Designing a small binder against a Thermofilum exosome protein

The target is an exosome protein from the archaeon Thermofilum, shown here as a chain that may be one domain of the whole. The exosome is a complex that degrades and trims RNA. The binder is a single small protein of 92 residues.

Target sequence: MSRGRRVVEERPKTLWSSSTATRVELSCSAHATEDEGKVLTALLNIIPESLREQYASAVETTRTMGYHGNPITIYRLVVEGPDANEIFKHIALSLGEEDRKYIESTLSSRLERCRLYIRVSKQWAYLRRLKVYEGDDVIRIVFTLRRGRVA

Starting binder sequence: GKVRKYVFQIGEGPDPLNIVIEAPPPRERVVKMKVKPPKTEEGLARAVRELERYVERLEREAGEEERTVVLVLYEILYELKGTLREVRRRNQ

Computed backbone of the complex, before any changes:
């Protein structure tokens, strides 16, 4: 007769498996000589394909002139509610293992007041790849994570 | 509508970075900026370092109303880094 079941030790939960996003903000810029349509495509490629048509019209556009006189277009998309969590899960699945671990290992500098800050490559996003890149010409991603657990 | 005006001076000493940003109401999505960049390579390098630290902190601390200003400051940082690279190239 078997001696019953062994207790399975609880495994540590990851940022990606234990968090729920309630809001996400995506932003990026098209600089003077860039194709604005390609930059907008790169932004929308961050979210699941099934959400892109729905949210394309929600992208906010800000126009400015750089101090050298070059035009700049800033795109910003804010998604709230369950779709924000769908985007969070999509990003978690789309990042390579190395990038997921990198974000986890640097959480102290990117998770603050329930907001998670991530930068990804504009160029790779246009090619439908999600790659963390800590540059200045990037797609900026800011998740608001559920408040049920105070850090 | 109401235009919000933001004024920043970045960098202590004789060669600071000065920035004015005029952000209109949300529905008018045109932002005006005026920037007086540092004139020296040393001033530019200092401004880049200090603006980067400042805007990253502002991003964490600012509310929704300041998001456009934060994004514009990141654009100024991007342009400053480009200017610094060009100045360094010419000085070699």
């Amino acid at each position: 007769m078997s001696r019953g079941r062994r207790v399975v030790e609880e495994r540590p939960k990851t940022l990606w498996s234990s968090s729920t996003a309630t809001r996400v903000e995506l932003s990026c810029s098209a600089h003077a000589t860039e194709d604005e349509g390609k930059v907008l495509t790169a932004l929308l490629n961050i979210i699941p394909e099934s959400l892109r048509e729905q949210y394309a019209s929600a992208v906010e556009t800000t126009r400015t002139m750089g101090y050298h006189g070059n035009p700049i277009t800033i795109y910003r998309l804010v998604v709230e509610g369950p779709d924000a969590n769908e985007i969070f899960k999509h990003i978690a699945l789309s990042l390579g293992e190395e990038d997921r671990k990198y974000i986890e290992s640097t959480l102290s500098s990117r998770l603050e007041r329930c907001r998670l800050y991530i930068r990804v490559s504009k160029q790779w996003a246009y090619l439908r790849r999600l790659k963390v890149y800590e540059g200045d010409d990037v797609i900026r991603i800011v998740f608001t994570l559920r408040r049920g657990r105070v850090a | 509508g109401k235009v919000r005006k933001y004024v920043f001076q970045i960098g202590e000493g004789p060669d600071p970075l000065n920035i004015v940003i005029e952000a209109p109401p949300p529905r008018e999505r045109v932002v005006k900026m005026k920037v007086k960049p540092p004139k020296t390579e040393e001033g530019l390098a200092r401004a880049v370092r200090e603006l980067e630290r400042y805007v990253e902190r502002l991003e964490r601390e600012a509310g929704e109303e300041e998001r456009t200003v934060v994004l514009v400051l990141y654009e100024i940082l991007y342009e400053l880094k480009g200017t610094l690279r060009e100045v360094r190239r010419r000085n070699q």

The site on the target was built largely from strands. One edge ran from Glu60 to Gly66 and led into a loop with Tyr67 and His68. Beside it lay strand residues Ser27, Ser29, Ile72 and Ile74, a partly nonpolar surface ringed by charge: Arg23, Arg76, Arg115, Arg119 and Arg140 were basic, while Glu25, Glu112, Asp136 and Asp137 were acidic. The starting binder laid its third strand along the target's edge and placed two helices across the neighbouring surface.

Every structure and every outcome described here was computed by a model, and none was measured in a laboratory. Each candidate carried one or more edits to the best design so far, and replaced it only if predicted binding improved.

The first candidate carried Arg29Gln/Tyr74Thr/Glu79Gln/Leu80Asp. In the starting binder, Arg29 shared a backbone hydrogen bond with target Arg63, and Tyr74 lay against target Arg140. Glu79 touched target Gly66 and Tyr67 and hydrogen-bonded to the backbone of Tyr67, which Leu80 also covered. Predicted binding was greatly reduced, and the edits were dropped. The model gave no trustworthy placement, so no new contacts can be described. Putting a charged Asp80 where a nonpolar side chain had met an aromatic ring may have contributed, but the four edits cannot be separated.

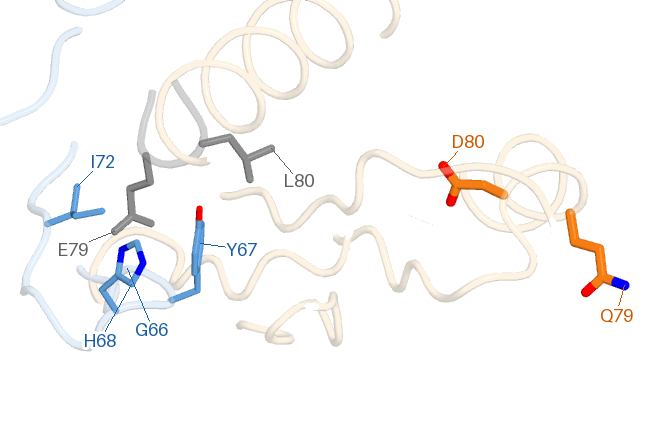
Edits Glu79Gln and Leu80Asp laid onto the earlier design's pose, near target Gly66, Tyr67, His68 and Ile72; old side chains are gray, new ones orange and target residues blue. Dashes in these pictures mark polar contacts in a single prediction; the discussion ignores those that don't recur across predictions.

The next candidate combined Arg60Asn/Arg67Lys/Val72Ile/Glu79Pro. Binder Arg60 had formed a salt bridge with target Glu112, bonded to the backbone of Ser109 and touched Tyr117. Arg67 paired with target Glu25 and lay along Arg76, Val72 sat at the margin near Ile74, and Glu79 held Tyr67 as before. The combination was predicted to be severely damaging, and the best design so far stood. Asn60 still touched Glu112 and bonded to Tyr117, but the salt bridge and the bond to Ser109 were gone. Lys67 kept its pairing with Glu25, Ile72 reached Thr64, and Pro79 kept only contact with Tyr67. The loss of charge at position 60 is one plausible cause among several.

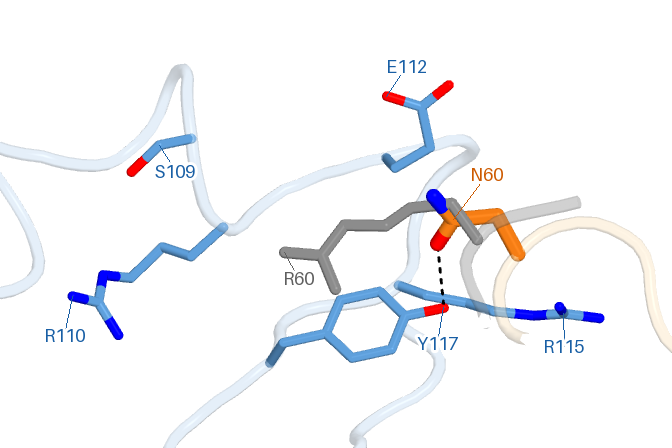
Edit Arg60Asn near target Ser109, Arg110, Glu112, Arg115 and Tyr117.

Glu64Asp/Arg67Tyr/Glu75Asp/Leu80Phe came next. Binder Glu64 had formed salt bridges with target Arg23 and Arg76, and Arg67 had paired with Glu25. Glu75 had bonded to Ser29 and His31 while touching Ile72 and Ile74, and Leu80 had covered Tyr67. Predicted binding was reduced, and none of the edits was kept. Asp64 held Arg23 but not Arg76, Tyr67 of the binder touched Glu25 without a salt bridge, and Phe80 still met target Tyr67. Asp75 lost His31 and Ile74, perhaps because its side chain is shorter.

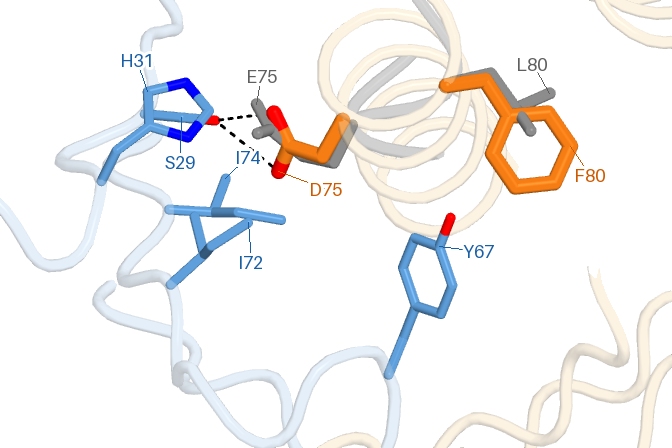
Edits Glu75Asp and Leu80Phe near target Ser29, His31, Tyr67, Ile72 and Ile74.

Another candidate brought together Asp15Leu/Thr68Leu/Tyr74Arg/Tyr78Pro. Binder Asp15 had no steady contact with the target, and Thr68 only grazed Thr62. Tyr74 rested on Arg140, while Tyr78 touched His31, Asp136 and Asp137. The set was expected to hurt badly and was not carried forward. Leu68 gained firmer contact with Thr62, and Arg74 bonded to Ser27, but Arg74 also brought a second positive charge up to target Arg140. Pro78 lost all steady contact. Like-charge repulsion and the missing aromatic ring could both have mattered.

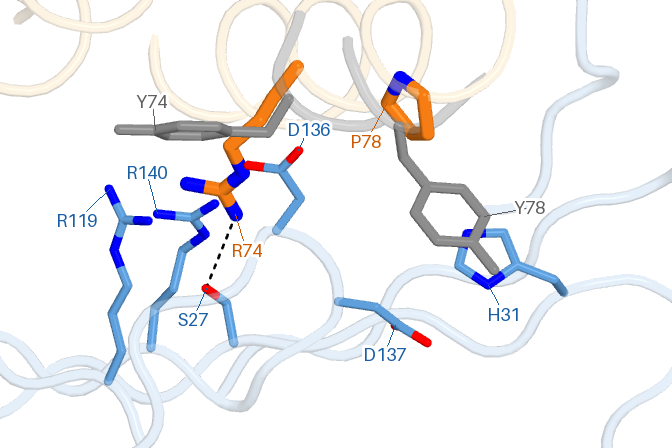
Edits Tyr74Arg and Tyr78Pro near target Ser27, His31, Arg119, Asp136, Asp137 and Arg140.

Arg29Lys/Val30Glu/Met33Ile/Arg67Ser followed. Arg29 contributed its backbone bond to target Arg63, Val30 lay at the edge of that same residue, Met33 covered Met65 and Gly66, and Arg67 paired with Glu25. Predicted binding was unchanged, so the earlier design was retained. Lys29 kept the backbone bond, Glu30 stayed marginal, and Ile33 covered the same two target residues. Ser67 had only slight contact with Glu25 and Arg76, which suggests that the salt bridge of Arg67 was not indispensable, at least in this combination.

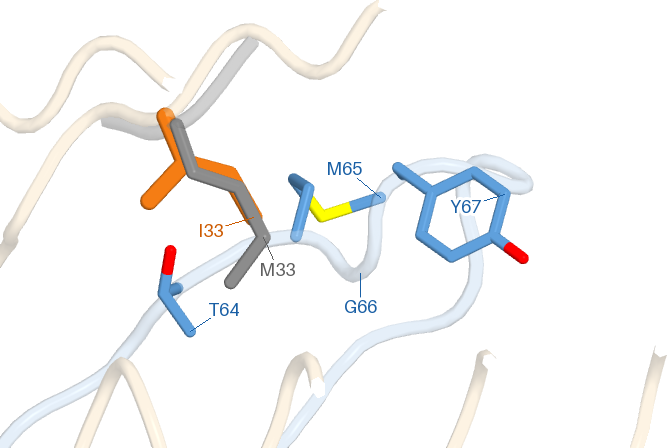
Edit Met33Ile near target Thr64, Met65, Gly66 and Tyr67.

The candidate with Glu64Arg/Leu71Phe/Tyr74Asn/Glu75Met altered four neighbouring helix positions. Glu64 had held target Arg23 and Arg76, Leu71 had covered Ser27 and Ile74, Tyr74 had lain on Arg140, and Glu75 had bonded to Ser29 and His31. The model judged the set strongly damaging, and it was set aside. Again there was no dependable placement to inspect. Arg64 would put positive charge where the binder had faced two target arginines, a likely but unisolated cost.

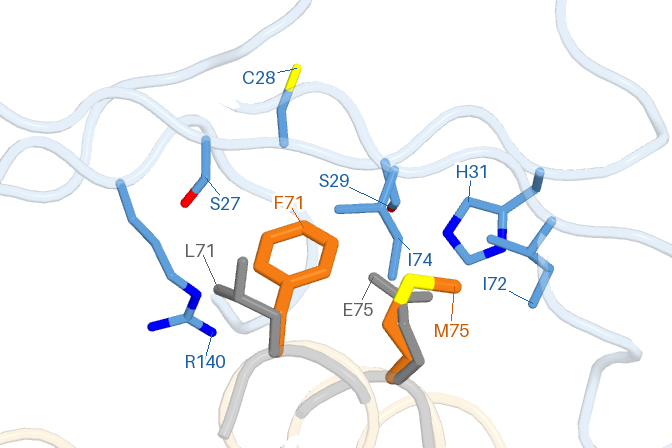
Edits Leu71Phe and Glu75Met near target Ser27, Cys28, Ser29, His31, Ile72, Ile74 and Arg140.

Glu79Tyr/Lys81His was a smaller change. Glu79 touched target Gly66 and Tyr67 and bonded to the backbone of Tyr67, and Lys81 formed a salt bridge with Asp136. Together the edits were predicted to be tolerated, with no real change either way, and the best design so far stayed in place. The new Tyr79 spread over target His31, Tyr67, His68 and Ile72, while His81 touched Asp136 without the salt bridge. The broader aromatic contact may have compensated for the lost polar ones.

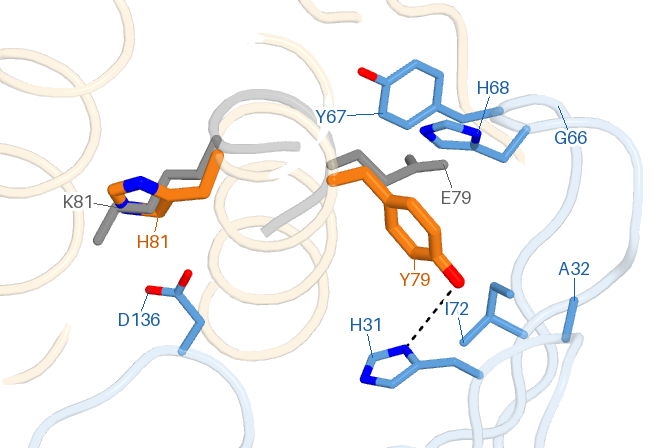
Edits Glu79Tyr and Lys81His near target His31, Ala32, Gly66, Tyr67, His68, Ile72 and Asp136.

With Val31Asn/Met33Ile/Leu77Ile/Tyr78Asn, two edits fell on the pairing strand and two on the second helix. Val31 had covered target Thr62 while its backbone bonded to Arg63 and Thr64, and Met33 had covered Met65 and Gly66. Leu77 was peripheral near Asp136, and Tyr78 had touched His31, Asp136 and Asp137. Predicted binding was reduced, and the edits went no further. Asn31 preserved the backbone bonds but moved its contact to Thr64, Ile33 kept only Gly66, and Ile77 touched nothing steadily. Asn78 made only slight contact, as might be expected of a smaller side chain without a ring.

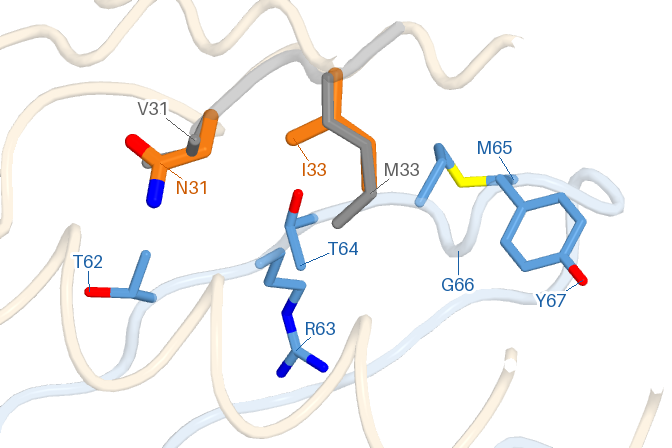
Edits Val31Asn and Met33Ile near target Thr62, Arg63, Thr64, Met65, Gly66 and Tyr67.

Glu64Ser/Leu71Met/Tyr74Trp/Glu79Asp returned to the second helix. The residues replaced were Glu64, paired with target Arg23 and Arg76; Leu71, over Ser27 and Ile74; Tyr74, against Arg140; and Glu79, bonded to the backbone of Tyr67. This candidate too was expected to hurt, and it was not adopted. Met71 and Trp74 kept the contacts of their predecessors. Ser64 formed only a backbone bond to Arg76, and Asp79 touched Tyr67 without the former bond. Losing the negative charge at position 64 is a reasonable suspect.

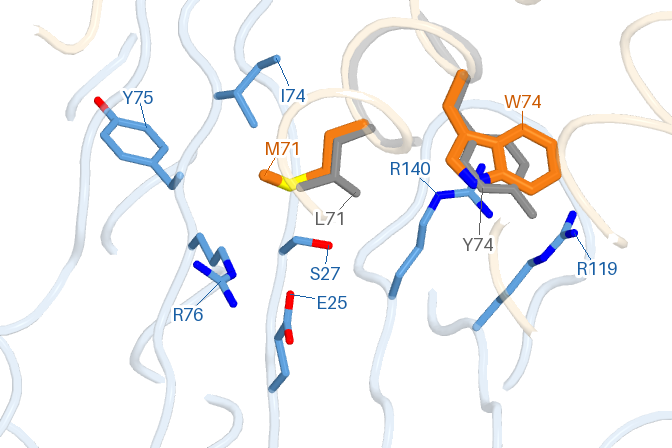
Edits Leu71Met and Tyr74Trp near target Glu25, Ser27, Ile74, Tyr75, Arg76, Arg119 and Arg140.

Glu64Asp/Tyr78Lys was tried next, again on the best design so far, where Glu64 bridged to target Arg23 and Arg76 and Tyr78 touched His31, Asp136 and Asp137. Predicted binding was unchanged, and the design was not replaced. Asp64 kept Arg23 but lost Arg76. Lys78 bonded to Ser29, touched Asp136 and formed a salt bridge with Asp137, so the new charge pairing may have balanced what was lost.

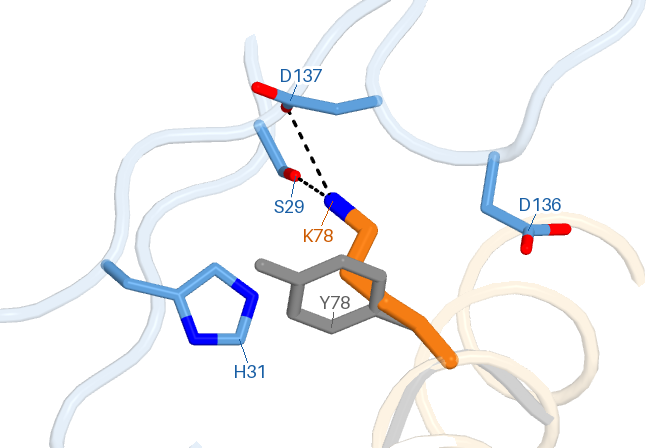
Edit Tyr78Lys near target Ser29, His31, Asp136 and Asp137.

Pro37Phe/Ala62Phe placed two large aromatic side chains in loops. Pro37 had rested on target Tyr67, and Ala62 had come only marginally near Arg115. The pair was predicted to be tolerated, without gain, and was not carried forward. Phe37 still met Tyr67, whereas Phe62 made no steady contact. Added size at these positions evidently brought no clear new hold on the target.

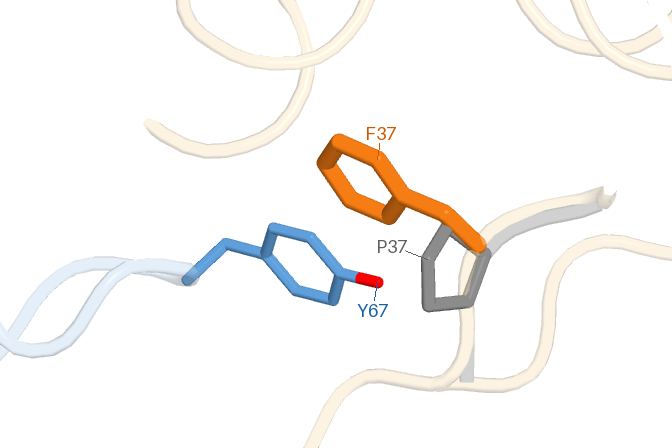
Edit Pro37Phe near target Tyr67.

Pro37Ala/Arg67His/Thr68Ala/Lys81Leu removed bulk or charge at four places. Pro37 touched target Tyr67, Arg67 paired with Glu25, Thr68 skirted Thr62, and Lys81 formed a salt bridge with Asp136. Predicted binding was reduced, and the edits were discarded. Ala37 still touched Tyr67, and His67 bonded to Arg76 but lost Glu25. Ala68 had no steady contact, and Leu81 met Asp136 without a charge to offer it. The lost charge pairing is a plausible part of the cost.

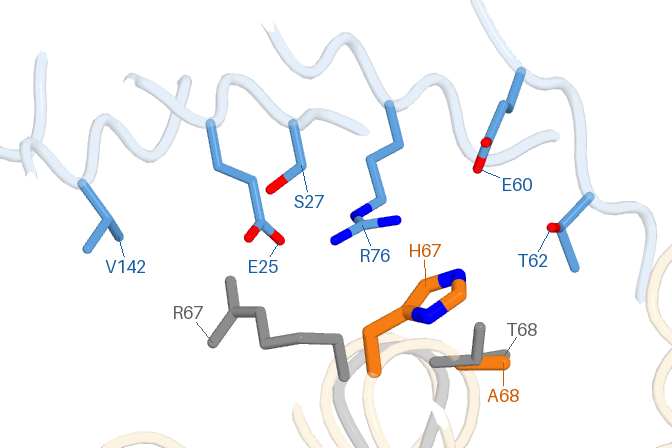
Edits Arg67His and Thr68Ala near target Glu25, Ser27, Glu60, Thr62, Arg76 and Val142.

Pro25Ser/Tyr78Arg paired a loop residue that had no steady contact with the target and the helix residue that touched target His31, Asp136 and Asp137. Predicted binding was improved, and both edits were carried forward. Ser25 remained clear of the target. Arg78 bonded to His31 and kept contact with His31 and Asp136, and its positive charge plausibly suited the acidic surroundings, though Pro25Ser was not tested apart from it.

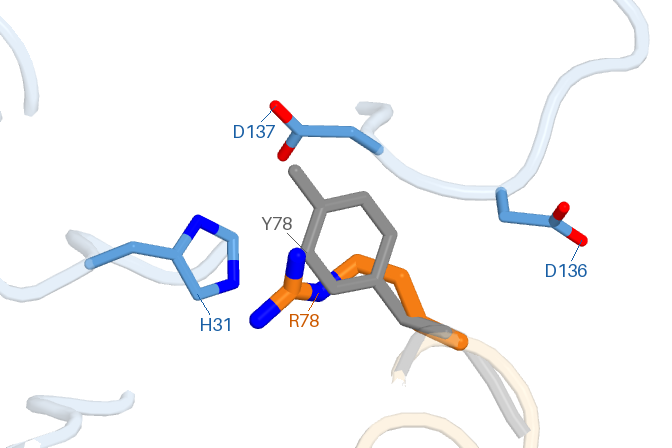
Edit Tyr78Arg near target His31, Asp136 and Asp137.

On this new best design came Pro14Leu/Asp15Leu/Glu64Asp/Thr83Asp. Pro14 and Asp15 had no steady contact, Glu64 paired with target Arg23 and Arg76, and Thr83 bonded to Tyr67 and His68. The set was predicted to be advantageous, and all four edits were kept. Leu14 and Leu15 still touched nothing on the target. Asp64 this time held both arginines, and Asp83 kept its bonds while adding contact with Tyr67. The unedited Arg27 also bonded to the backbone of Ser57 and touched Ala58. The contacts do not show which edit was responsible.

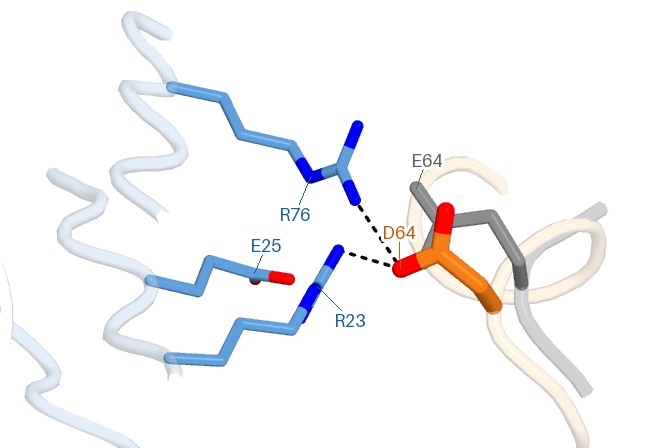
Edit Glu64Asp near target Arg23, Glu25 and Arg76.

Glu59Val/Ala62Leu/Glu75Gln/Glu79Asp then altered both helices and the loop between them. Glu59 touched target Tyr117 and bonded to it through its backbone, as Ala62 did to Arg115. Glu75 bonded to Ser29 and His31, and Glu79 held Gly66 and Tyr67. Predicted binding fell sharply, and the previous design remained the best. Val59 kept only contact with Tyr117, and Leu62 had none. Gln75 touched Ile72 but lost both hydrogen bonds, while Asp79 kept its bond to the backbone of Tyr67 and lost Gly66. The combined loss of polar contacts may explain the drop.

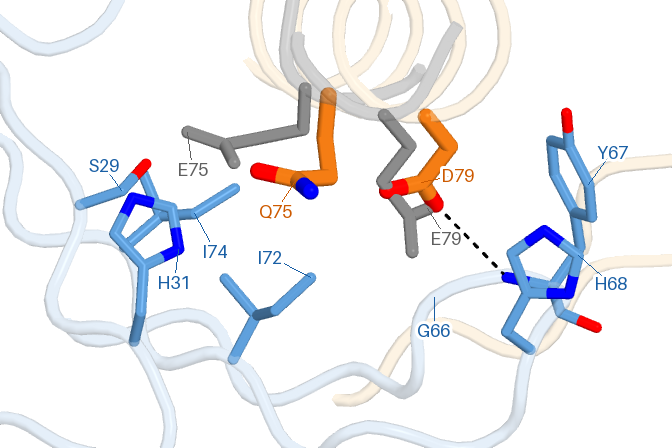
Edits Glu75Gln and Glu79Asp near target Ser29, His31, Gly66, Tyr67, His68, Ile72 and Ile74.

Val35Trp/Arg67Ala/Glu75His/Arg78Leu included a change to the recently gained Arg78, which bonded to target His31 and touched Asp136. Val35 lay on Tyr67, Arg67 paired with Glu25, and Glu75 bonded to Ser29 and His31. The combination was expected to hurt, and it was rejected. Trp35 still met Tyr67, Ala67 touched only Arg76, and His75 only Ile72. Leu78 lay against Asp136 and Asp137, where a nonpolar side chain is a poor match for negative charge.

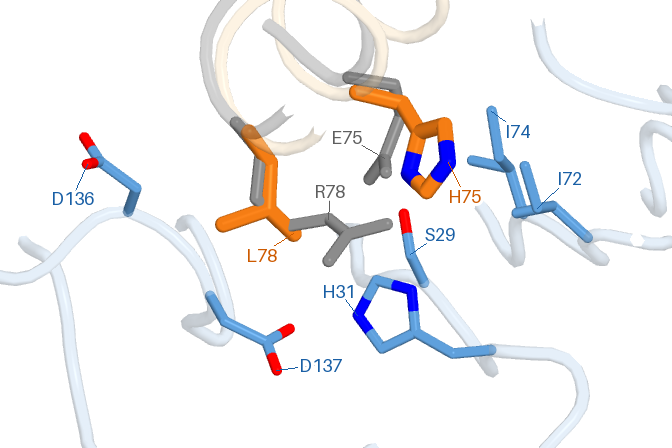
Edits Arg78Leu and Glu75His near target Ser29, His31, Ile72, Ile74, Asp136 and Asp137.

Glu28Gln/Arg29Thr/Val31Thr/Thr68Tyr centred on the pairing strand. Glu28 was marginal near target Thr61. Arg29 formed a salt bridge with Glu60 and backbone bonds with Thr61 and Arg63, Val31 covered Thr62 and Thr64 and paired with Arg63, and Thr68 lay at the edge of Glu60 and Thr62. Predicted binding was greatly reduced, and the edits were not kept. Gln28 made no steady contact, Thr29 only brushed Arg63, and Thr31 bonded to Thr64 alone. Tyr68 gained a bond to Glu60 and contact with Thr62 and Arg76, which did not make up for the rest. The lost charge at position 29 and the lost strand pairing are likely contributors.

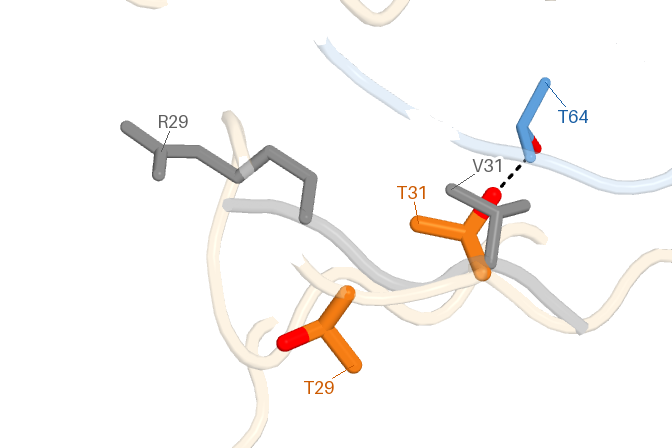
Edits Arg29Thr and Val31Thr near target Thr64, with the old binder laid onto the new pose.

The best design overall was therefore the one carrying Pro14Leu/Asp15Leu/Pro25Ser/Glu64Asp/Tyr78Arg/Thr83Asp, with a large predicted improvement over the starting binder.

Final binder sequence: GKVRKYVFQIGEGLLPLNIVIEAPSPRERVVKMKVKPPKTEEGLARAVRELERYVERLEREAGDEERTVVLVLYEILRELKGDLREVRRRNQ

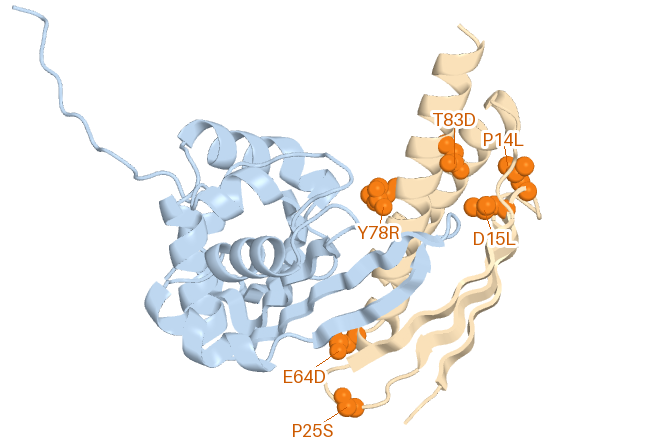
The whole final complex, with the target pale blue, the binder pale orange and the side chains that differ from the start as orange spheres.

Taken together, the predictions favor a binder that pairs a strand with target residues Thr61 to Thr64 and sets a helix across the surface beside it. On that strand, binder position 31 suited a nonpolar valine: both polar replacements came in losing combinations. Position 29 tolerated lysine in place of arginine, but not, in the sets tried, glutamine or threonine. Isoleucine at position 33 appeared in one neutral and one losing candidate, so its effect is open.

On the first helix, Arg60 answered target Glu112, and its one replacement accompanied a large loss. On the second, an acid at position 64 faced target Arg23 and Arg76; aspartate served in the final design, though it had also appeared in a losing set. Glu75 bonded to Ser29 and His31, and every candidate that replaced it did worse. Leucines at positions 71 and 80 covered nonpolar or aromatic surface, and no replacement there helped. An aromatic residue at position 74 is the safer choice beside Arg140, although tryptophan came in a losing set.

Near target His31, Asp136 and Asp137, position 78 favored arginine. Lysine was only neutral in its combination, so positive charge alone may not be enough, and asparagine, leucine and proline all came with losses. Lysine at position 81 also matched Asp136, with histidine tolerated. Around target Tyr67, glutamate at position 79 was best kept, or perhaps exchanged for tyrosine, and aspartate at position 83 was compatible with improvement. What the predictions advise against is positive charge facing the target's arginines, nonpolar side chains set against its acids, and edits that give up the strand pairing. Because most edits were tested together, these remain preferences to be tested singly, not settled rules.